Mutating a minibinder against a DUF2573 domain-containing protein

The target is a DUF2573 domain-containing protein from Bacillaceae.

Target sequence: MDKTFKDQFDGLFEKYCDLLIGTSEADRQERVQMWALYTHMAKTMPNLVRHWNAEYPEFKLAMKQVSTEVKEMNEQHRENNQKRKDD

Starting binder sequence: SFLMSEEEFERLQRLVQEVVGPSEEDIETLERMAENGEAARAARIFRSRIEWTRALLADPNTAISRSELESFLEKYQRALERAEALAAEEAAN

Predicted structure:
Amino acid sequence: MDKTFKDQFDGLFEKYCDLLIGTSEADRQERVQMWALYTHMAKTMPNLVRHWNAEYPEFKLAMKQVSTEVKEMNEQHRENNQKRKDD
Amino acid sequence: SFLMSEEEFERLQRLVQEVVGPSEEDIETLERMAENGEAARAARIFRSRIEWTRALLADPNTAISRSELESFLEKYQRALERAEALAAEEAAN
């Protein structure tokens, strides 16, 4: 894979995280990535996702926690934007 | 604006919640685990499910009906009791 393309794609995802949760710090970016991929798989192949949850029941809780963390970070970011800007 | 709407974000969140939430299939899977010689593992997972279900009941903004959550909590608690009994039998042998 071309290094320039990879750098540009990484930059796109960093910007996505900045806009979604207010940071692209590595640990939080990793959670957003897991959430985004899992969401897509749950939409397009829900039976695969349900199979994985049955095969690895501890994983099911871990993914619920990742989804909750992304939701909380997004809510906090939206509140911060509301406080900083009046329009 | 590049920003995702609140409604679209919540829709994506609900998609994930549907696959990771409490369900009869989840209980059946864990009960089979307990019956297949992994009762202590099943019990640990049931305890996690109970804590999570209680957290949902305590959240006034939860979308899942209170009666449905209470029903799952009761089912998980009964399943935990059975799994703990099996685990005790396994440990005694």

All structures and binding outcomes here are computed, and none has been measured.

1. The p.Glu6Trp/p.Leu12Phe/p.Leu30His/p.Ile45Arg variant is predicted to be a far worse binder than the start. Originally, binder Glu6 forms a salt bridge with target Arg78, and binder Leu12 rests against target Trp35 and Thr39. Binder Leu30 and Ile45 meet target Pro57 and Glu58, respectively. The variant cannot be placed reliably on the target, and no single mutation can be blamed.

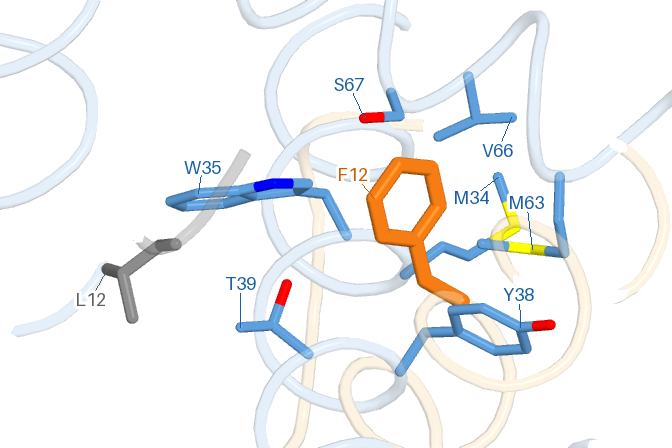
The p.Leu12Phe mutation, overlaid on the earlier pose, with the old side chain gray, the new one orange and target residues, including Trp35 and Thr39, blue. These views use one predicted model apiece and draw its polar contacts as dashes; the text follows the consensus of the predictions, so the two can differ.

2. Mutation p.Arg41Lys gives a predicted loss of affinity. Arg41, in binder helix 3, forms a salt bridge with target Glu58. Lysine keeps the charge, yet no dependable complex emerges, so the contacts leave this loss unexplained.

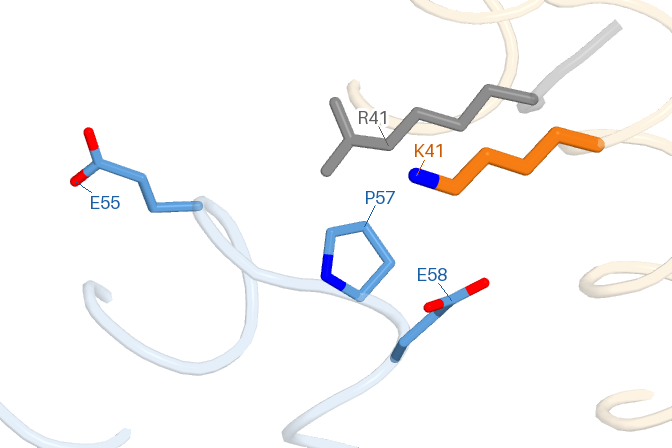
The p.Arg41Lys site with target Glu55, Pro57 and Glu58.

3. Consider p.Ser48Leu, which lowers predicted affinity. The small serine in binder helix 3 only grazes target Leu61. Leucine might seem a natural partner for another leucine, but the variant's placement is uncertain, and there may be too little room.

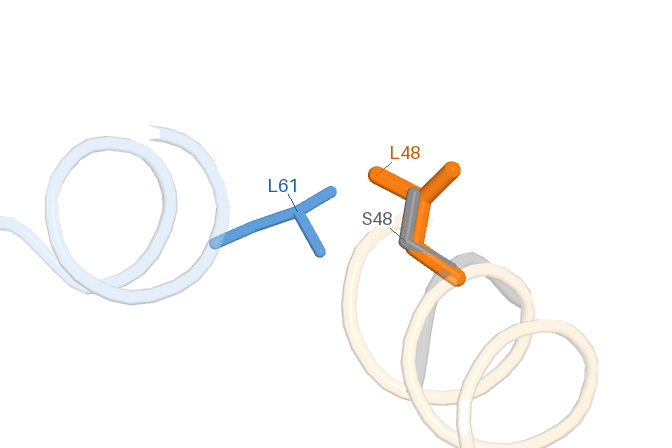
The p.Ser48Leu site with target Leu61.

4. In this binder, p.Val19Glu reduces modelled binding. Val19, in binder helix 1, nestles among target Tyr38, Ala42, Val49 and Arg50, with a backbone hydrogen bond to target Asn53. The new contacts are unresolved, but burying a charge in this largely nonpolar pocket is probably costly.

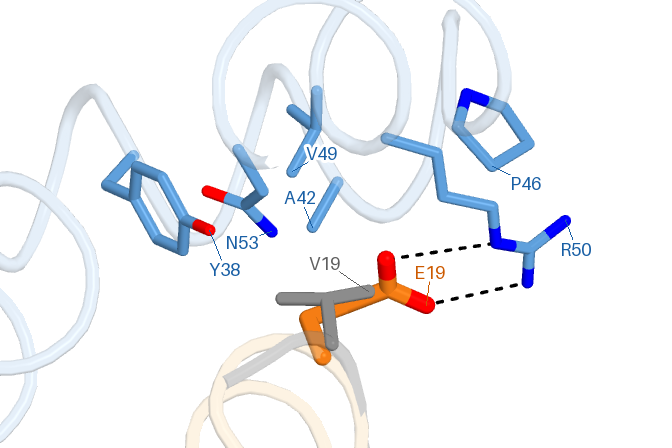
The p.Val19Glu site with target Tyr38, Ala42, Val49 and Arg50.

5. Per the model, p.Glu6Ala/p.Phe9Tyr/p.Val16Leu/p.Arg41Glu probably impairs recognition severely. Binder Phe9 normally lies among target Leu20, Trp35, Val70, Lys71 and Asn74, while binder Val16 meets target Tyr38 and Thr39. Both grow larger, and the binder's salt-bridge partners for target Arg78 and Glu58 are replaced. With no trustworthy structure, crowding is only one possible cause.

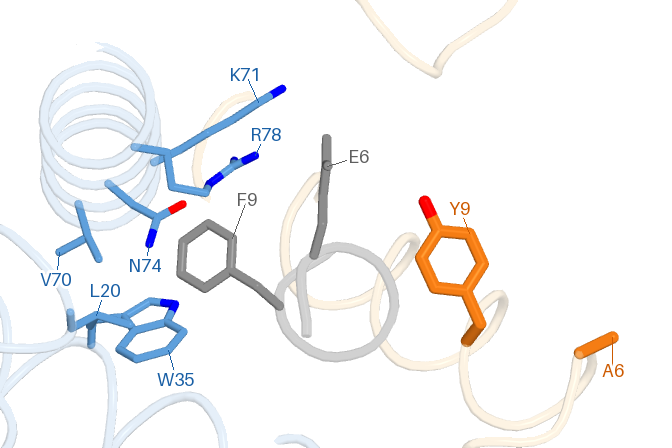
The p.Phe9Tyr/p.Glu6Ala mutations, overlaid on the earlier pose, with target Leu20, Trp35, Val70 and Arg78.

6. The p.Ser48Val variant is expected to bind worse than the start, still the best design so far. Its arrangement near target Leu61 is uncertain. Together with round 3, this suggests that binder position 48 prefers a small side chain.

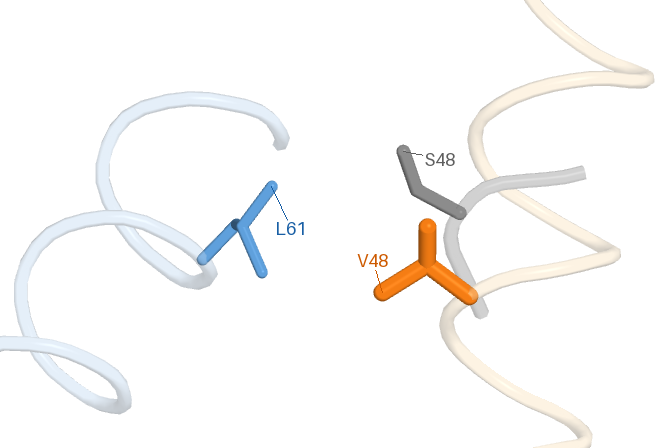
The p.Ser48Val site with target Leu61.

7. Mutation p.Leu15Val gives a predicted gain in affinity and is carried forward. In binder helix 1, leucine contacts target Lys43, whereas valine also meets target Thr39 and Ala42. The shorter side chain may let the helices settle closer. Nearby, binder Val16 reaches target Ser67. Target Arg78 loses its salt bridge with binder Glu6 but gains a hydrogen bond to the backbone of binder Met4.

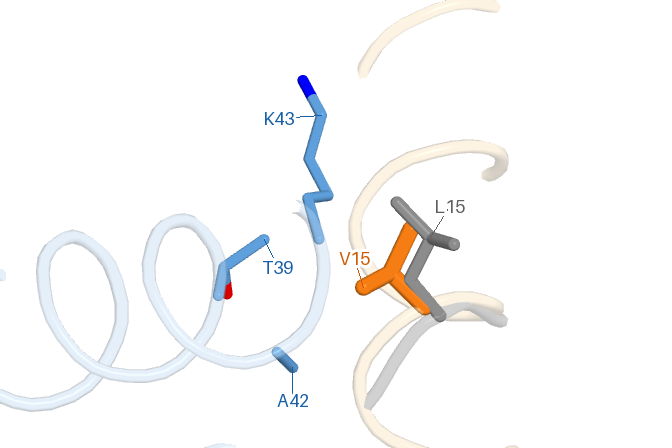
The p.Leu15Val site with target Thr39, Ala42 and Lys43.

8. Consider p.Glu6Trp/p.Gln13His/p.Val20Tyr/p.Ile45Lys, which sharply lowers predicted affinity. Beforehand, binder Gln13 hydrogen-bonds to target Ser67, and binder Val20 fits between target Tyr38, Lys60 and Lys64. Tyrosine could overfill that space, but no clear binding mode emerges. This variant also shares tryptophan at binder position 6 and a positive charge at 45 with round 1, so the cause stays open.

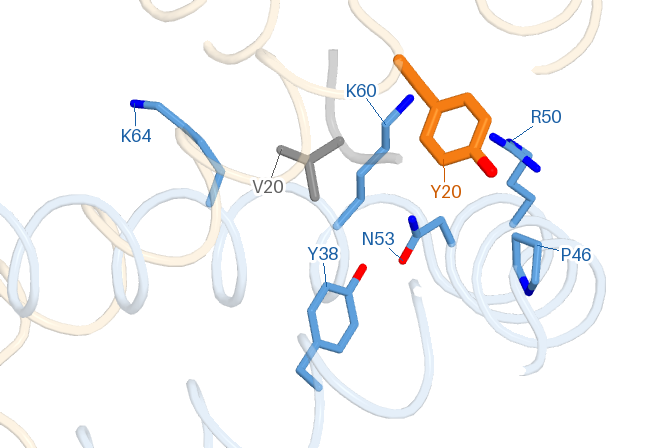
The p.Val20Tyr mutation, overlaid on the earlier pose, with target Tyr38, Lys60 and Lys64.

9. In this binder, p.Arg49Glu boosts modelled binding and is kept. Arg49, in binder helix 3, hydrogen-bonds to the backbone of target Pro57 but holds a positive charge beside target Lys60. Glutamate instead forms salt bridges with target Lys60 and Lys64 and leans on target Leu61. Turning repulsion into attraction probably outweighs the lost contacts, including the backbone hydrogen bond from binder Gly21 to target Lys60.

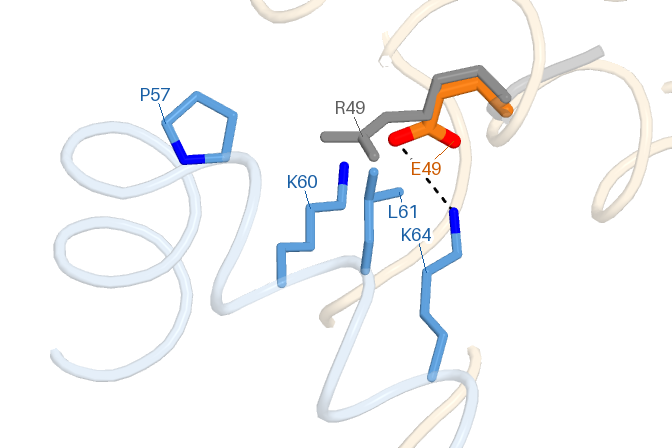
The p.Arg49Glu site with target Pro57, Lys60, Leu61 and Lys64.

10. Per the model, p.Arg41Glu probably leaves recognition intact, and it is not adopted. The salt bridge to target Glu58 gives way to neighboring negative charges, perhaps offset by new backbone hydrogen bonds from binder Val20 and Gly21 to target Lys60. The bridge thus appears dispensable in this background, despite round 2.

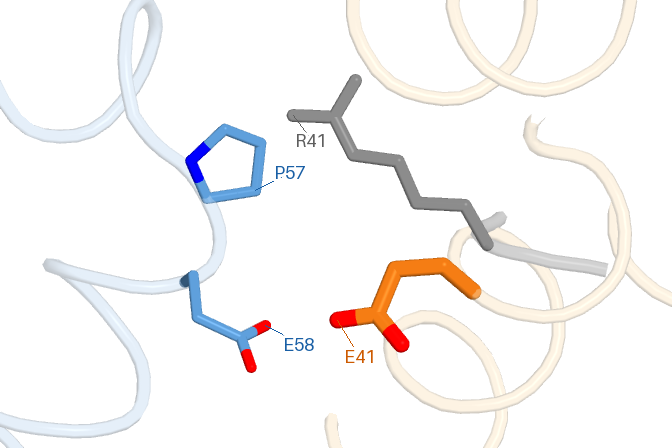
The p.Arg41Glu site with target Pro57 and Glu58.

11. The p.Leu3Glu/p.Val19Ala/p.Ile45Val/p.Ser48Ala variant is predicted to bind about as well as the best design so far, which stays unchanged. Binder Glu3 still touches target Leu19, and binder Val45 and Ala48 still touch target Leu61. Binder Ala19 gives up much of its pocket but retains target Tyr38 and the backbone bond to target Asn53. Smaller nonpolar residues seem tolerable in this combination.

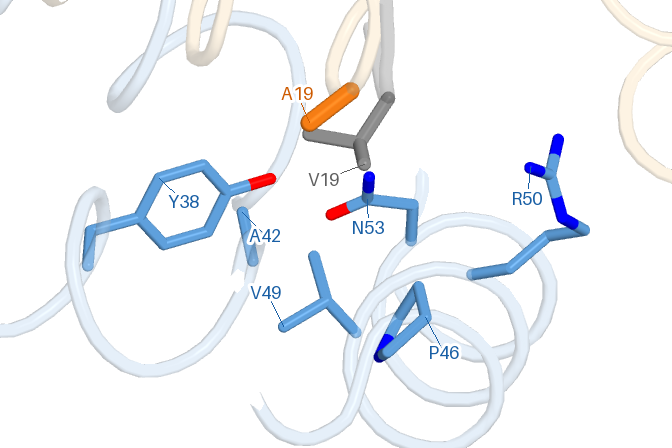
The p.Val19Ala site with target Tyr38, Ala42, Val49 and Asn53.

12. The combination p.Phe2Trp/p.Ser5Thr/p.Glu6Lys/p.Asp26Ser gives a predicted gain in affinity, and all four mutations are carried forward. In the binder's opening loop, the larger Trp2 ring covers target Lys15 as well as Leu19. Binder positions 5 and 6 keep their contacts with target Arg78. In binder helix 2, Ser26 replaces a salt bridge to target Lys60 with a hydrogen bond, while binder Glu25 and Thr29 make new contacts with target Ala54. No mutation can be credited alone.

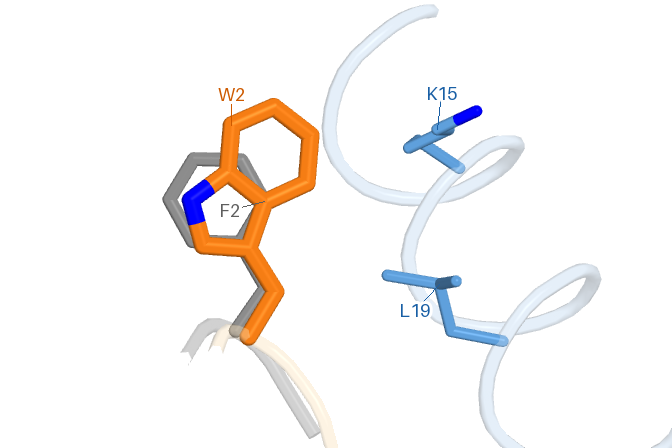
The p.Phe2Trp site with target Lys15 and Leu19.

13. Consider p.Gln13Leu, which leaves predicted affinity about level and is not kept. This residue in binder helix 1 loses its hydrogen bond to target Ser67 but stays against target Lys71. The bond may be worth little, as often happens when water can satisfy the same groups.

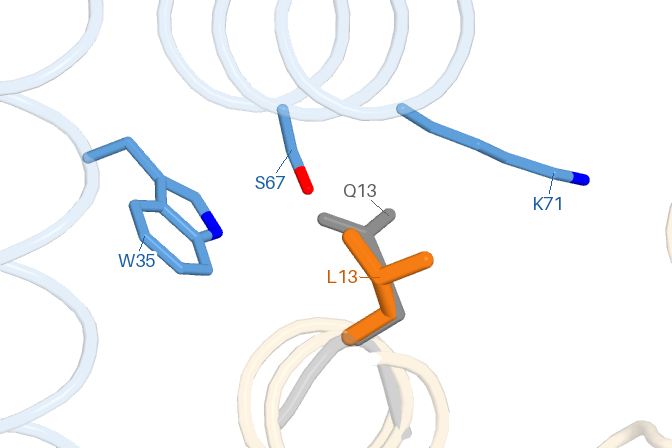
The p.Gln13Leu site with target Trp35, Ser67 and Lys71.

14. In this binder, p.Arg11Lys/p.Gln13Phe/p.Ser48Thr/p.Glu49Asp greatly reduces modelled binding. Binder position 11, formerly near target Lys43, now has no stable partner, and binder Phe13 touches target Ser67 without a hydrogen bond. Binder Thr48 adds bulk beside target Leu61, while the shorter binder Asp49 bridges to target Lys64 but no longer to Lys60. Those last two changes are plausible causes, though neither is tested alone.

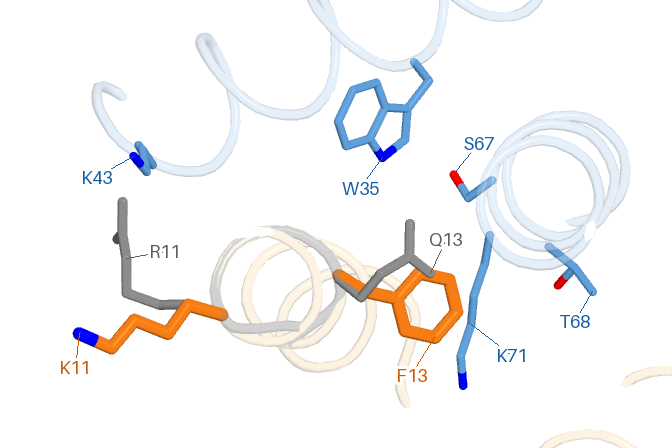
The p.Gln13Phe/p.Arg11Lys sites with target Lys43, Ser67 and Lys71.

15. Per the model, p.Leu12Ile probably preserves recognition, and leucine is retained. Both isomers reach from binder helix 1 to target Trp35 and Thr39, suggesting that this patch accepts either branching pattern at the same size.

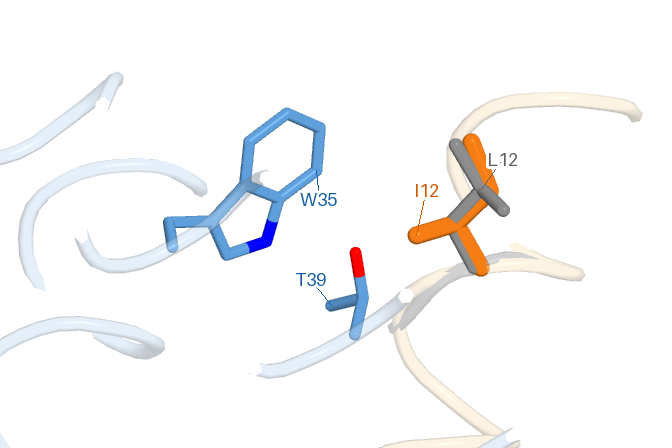
The p.Leu12Ile site with target Trp35 and Thr39.

16. The p.Leu12Phe/p.Leu30Phe/p.Arg41Gln/p.Ile45Met variant is predicted to bind far worse than the best design so far. Binder Phe12 loses target Trp35, and binder Met45 loses target Glu58 and Leu61. Binder Phe30 stays on target Pro57, and binder Gln41 hydrogen-bonds to target Glu58 in place of the salt bridge. Poorer packing may be responsible. Phe12 also appears in round 1, but never by itself.

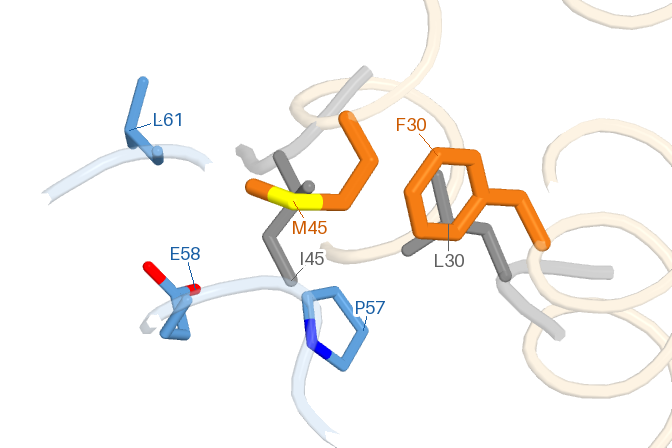
The p.Ile45Met/p.Leu30Phe sites with target Pro57, Glu58 and Leu61.

17. Mutation p.Lys6His gives roughly unchanged predicted affinity and is not adopted. Histidine, early in binder helix 1, keeps the contact with target Arg78 and adds a hydrogen bond to it. Any benefit may be cancelled as binder Glu10 approaches the like-charged target Glu75.

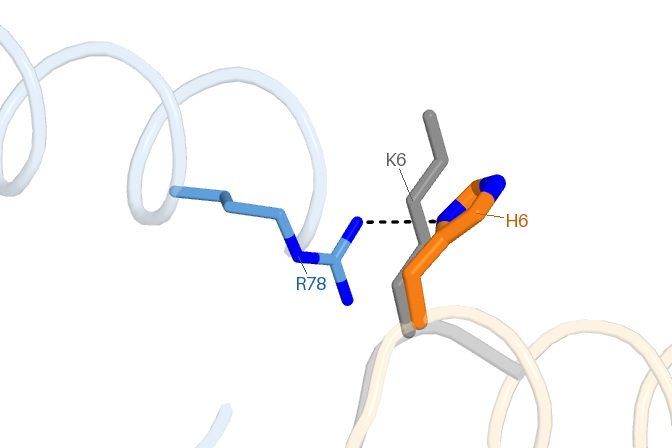
The p.Lys6His site with target Arg78.

18. Consider p.Glu25Tyr, which steeply lowers predicted affinity. Glu25, in binder helix 2, lies against target Ala54. An aromatic ring may not fit there, although the variant yields no reliable complex to confirm this.

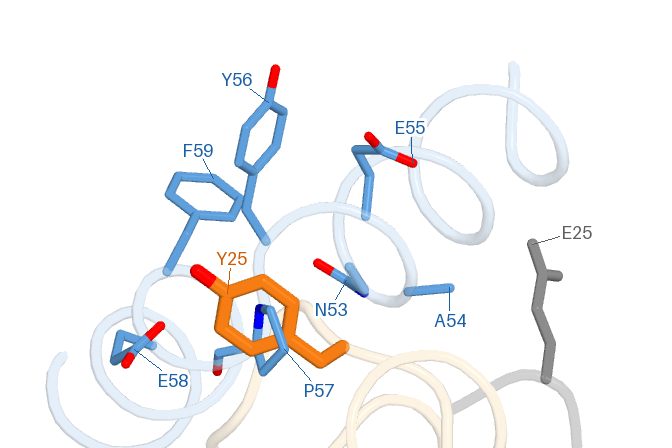
The p.Glu25Tyr mutation, overlaid on the earlier pose, with target residues Asn53 through Phe59.

The best design overall comes from round 12 and is predicted to bind far better than the start, with a confidently modelled interface. It carries p.Phe2Trp/p.Ser5Thr/p.Glu6Lys/p.Leu15Val/p.Asp26Ser/p.Arg49Glu.

Final binder sequence: SWLMTKEEFERLQRVVQEVVGPSEESIETLERMAENGEAARAARIFRSEIEWTRALLADPNTAISRSELESFLEKYQRALERAEALAAEEAAN

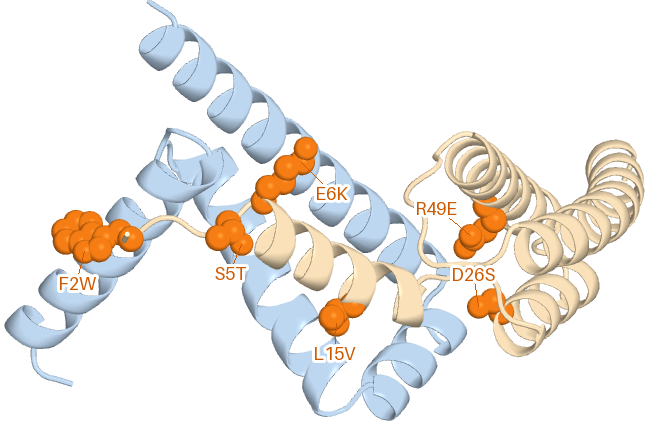
The final complex, with the target pale blue, the binder pale orange and side chains that differ from the start as orange spheres.

The predictions favor a nonpolar face on binder helix 1: Phe9 and a leucine or isoleucine at position 12 against target Trp35, then compact valines at binder positions 15, 16, 19 and 20 around target Tyr38, Thr39 and Ala42. They also favor glutamate at binder position 49, reaching both target Lys60 and Lys64. Binder Val15 and Glu49 are each supported by a single mutation, whereas Trp2, Thr5, Lys6 and Ser26 are supported only together.

On the binder, the predictions disfavor glutamate at position 19, tyrosine at 25, leucine or valine at 48, and arginine at 49. Positions 6 and 13 allow some variation, and results at 41 are mixed. Overall, they favor side chains sized to the target's helical surface, with negative charge facing its Lys60 and Lys64.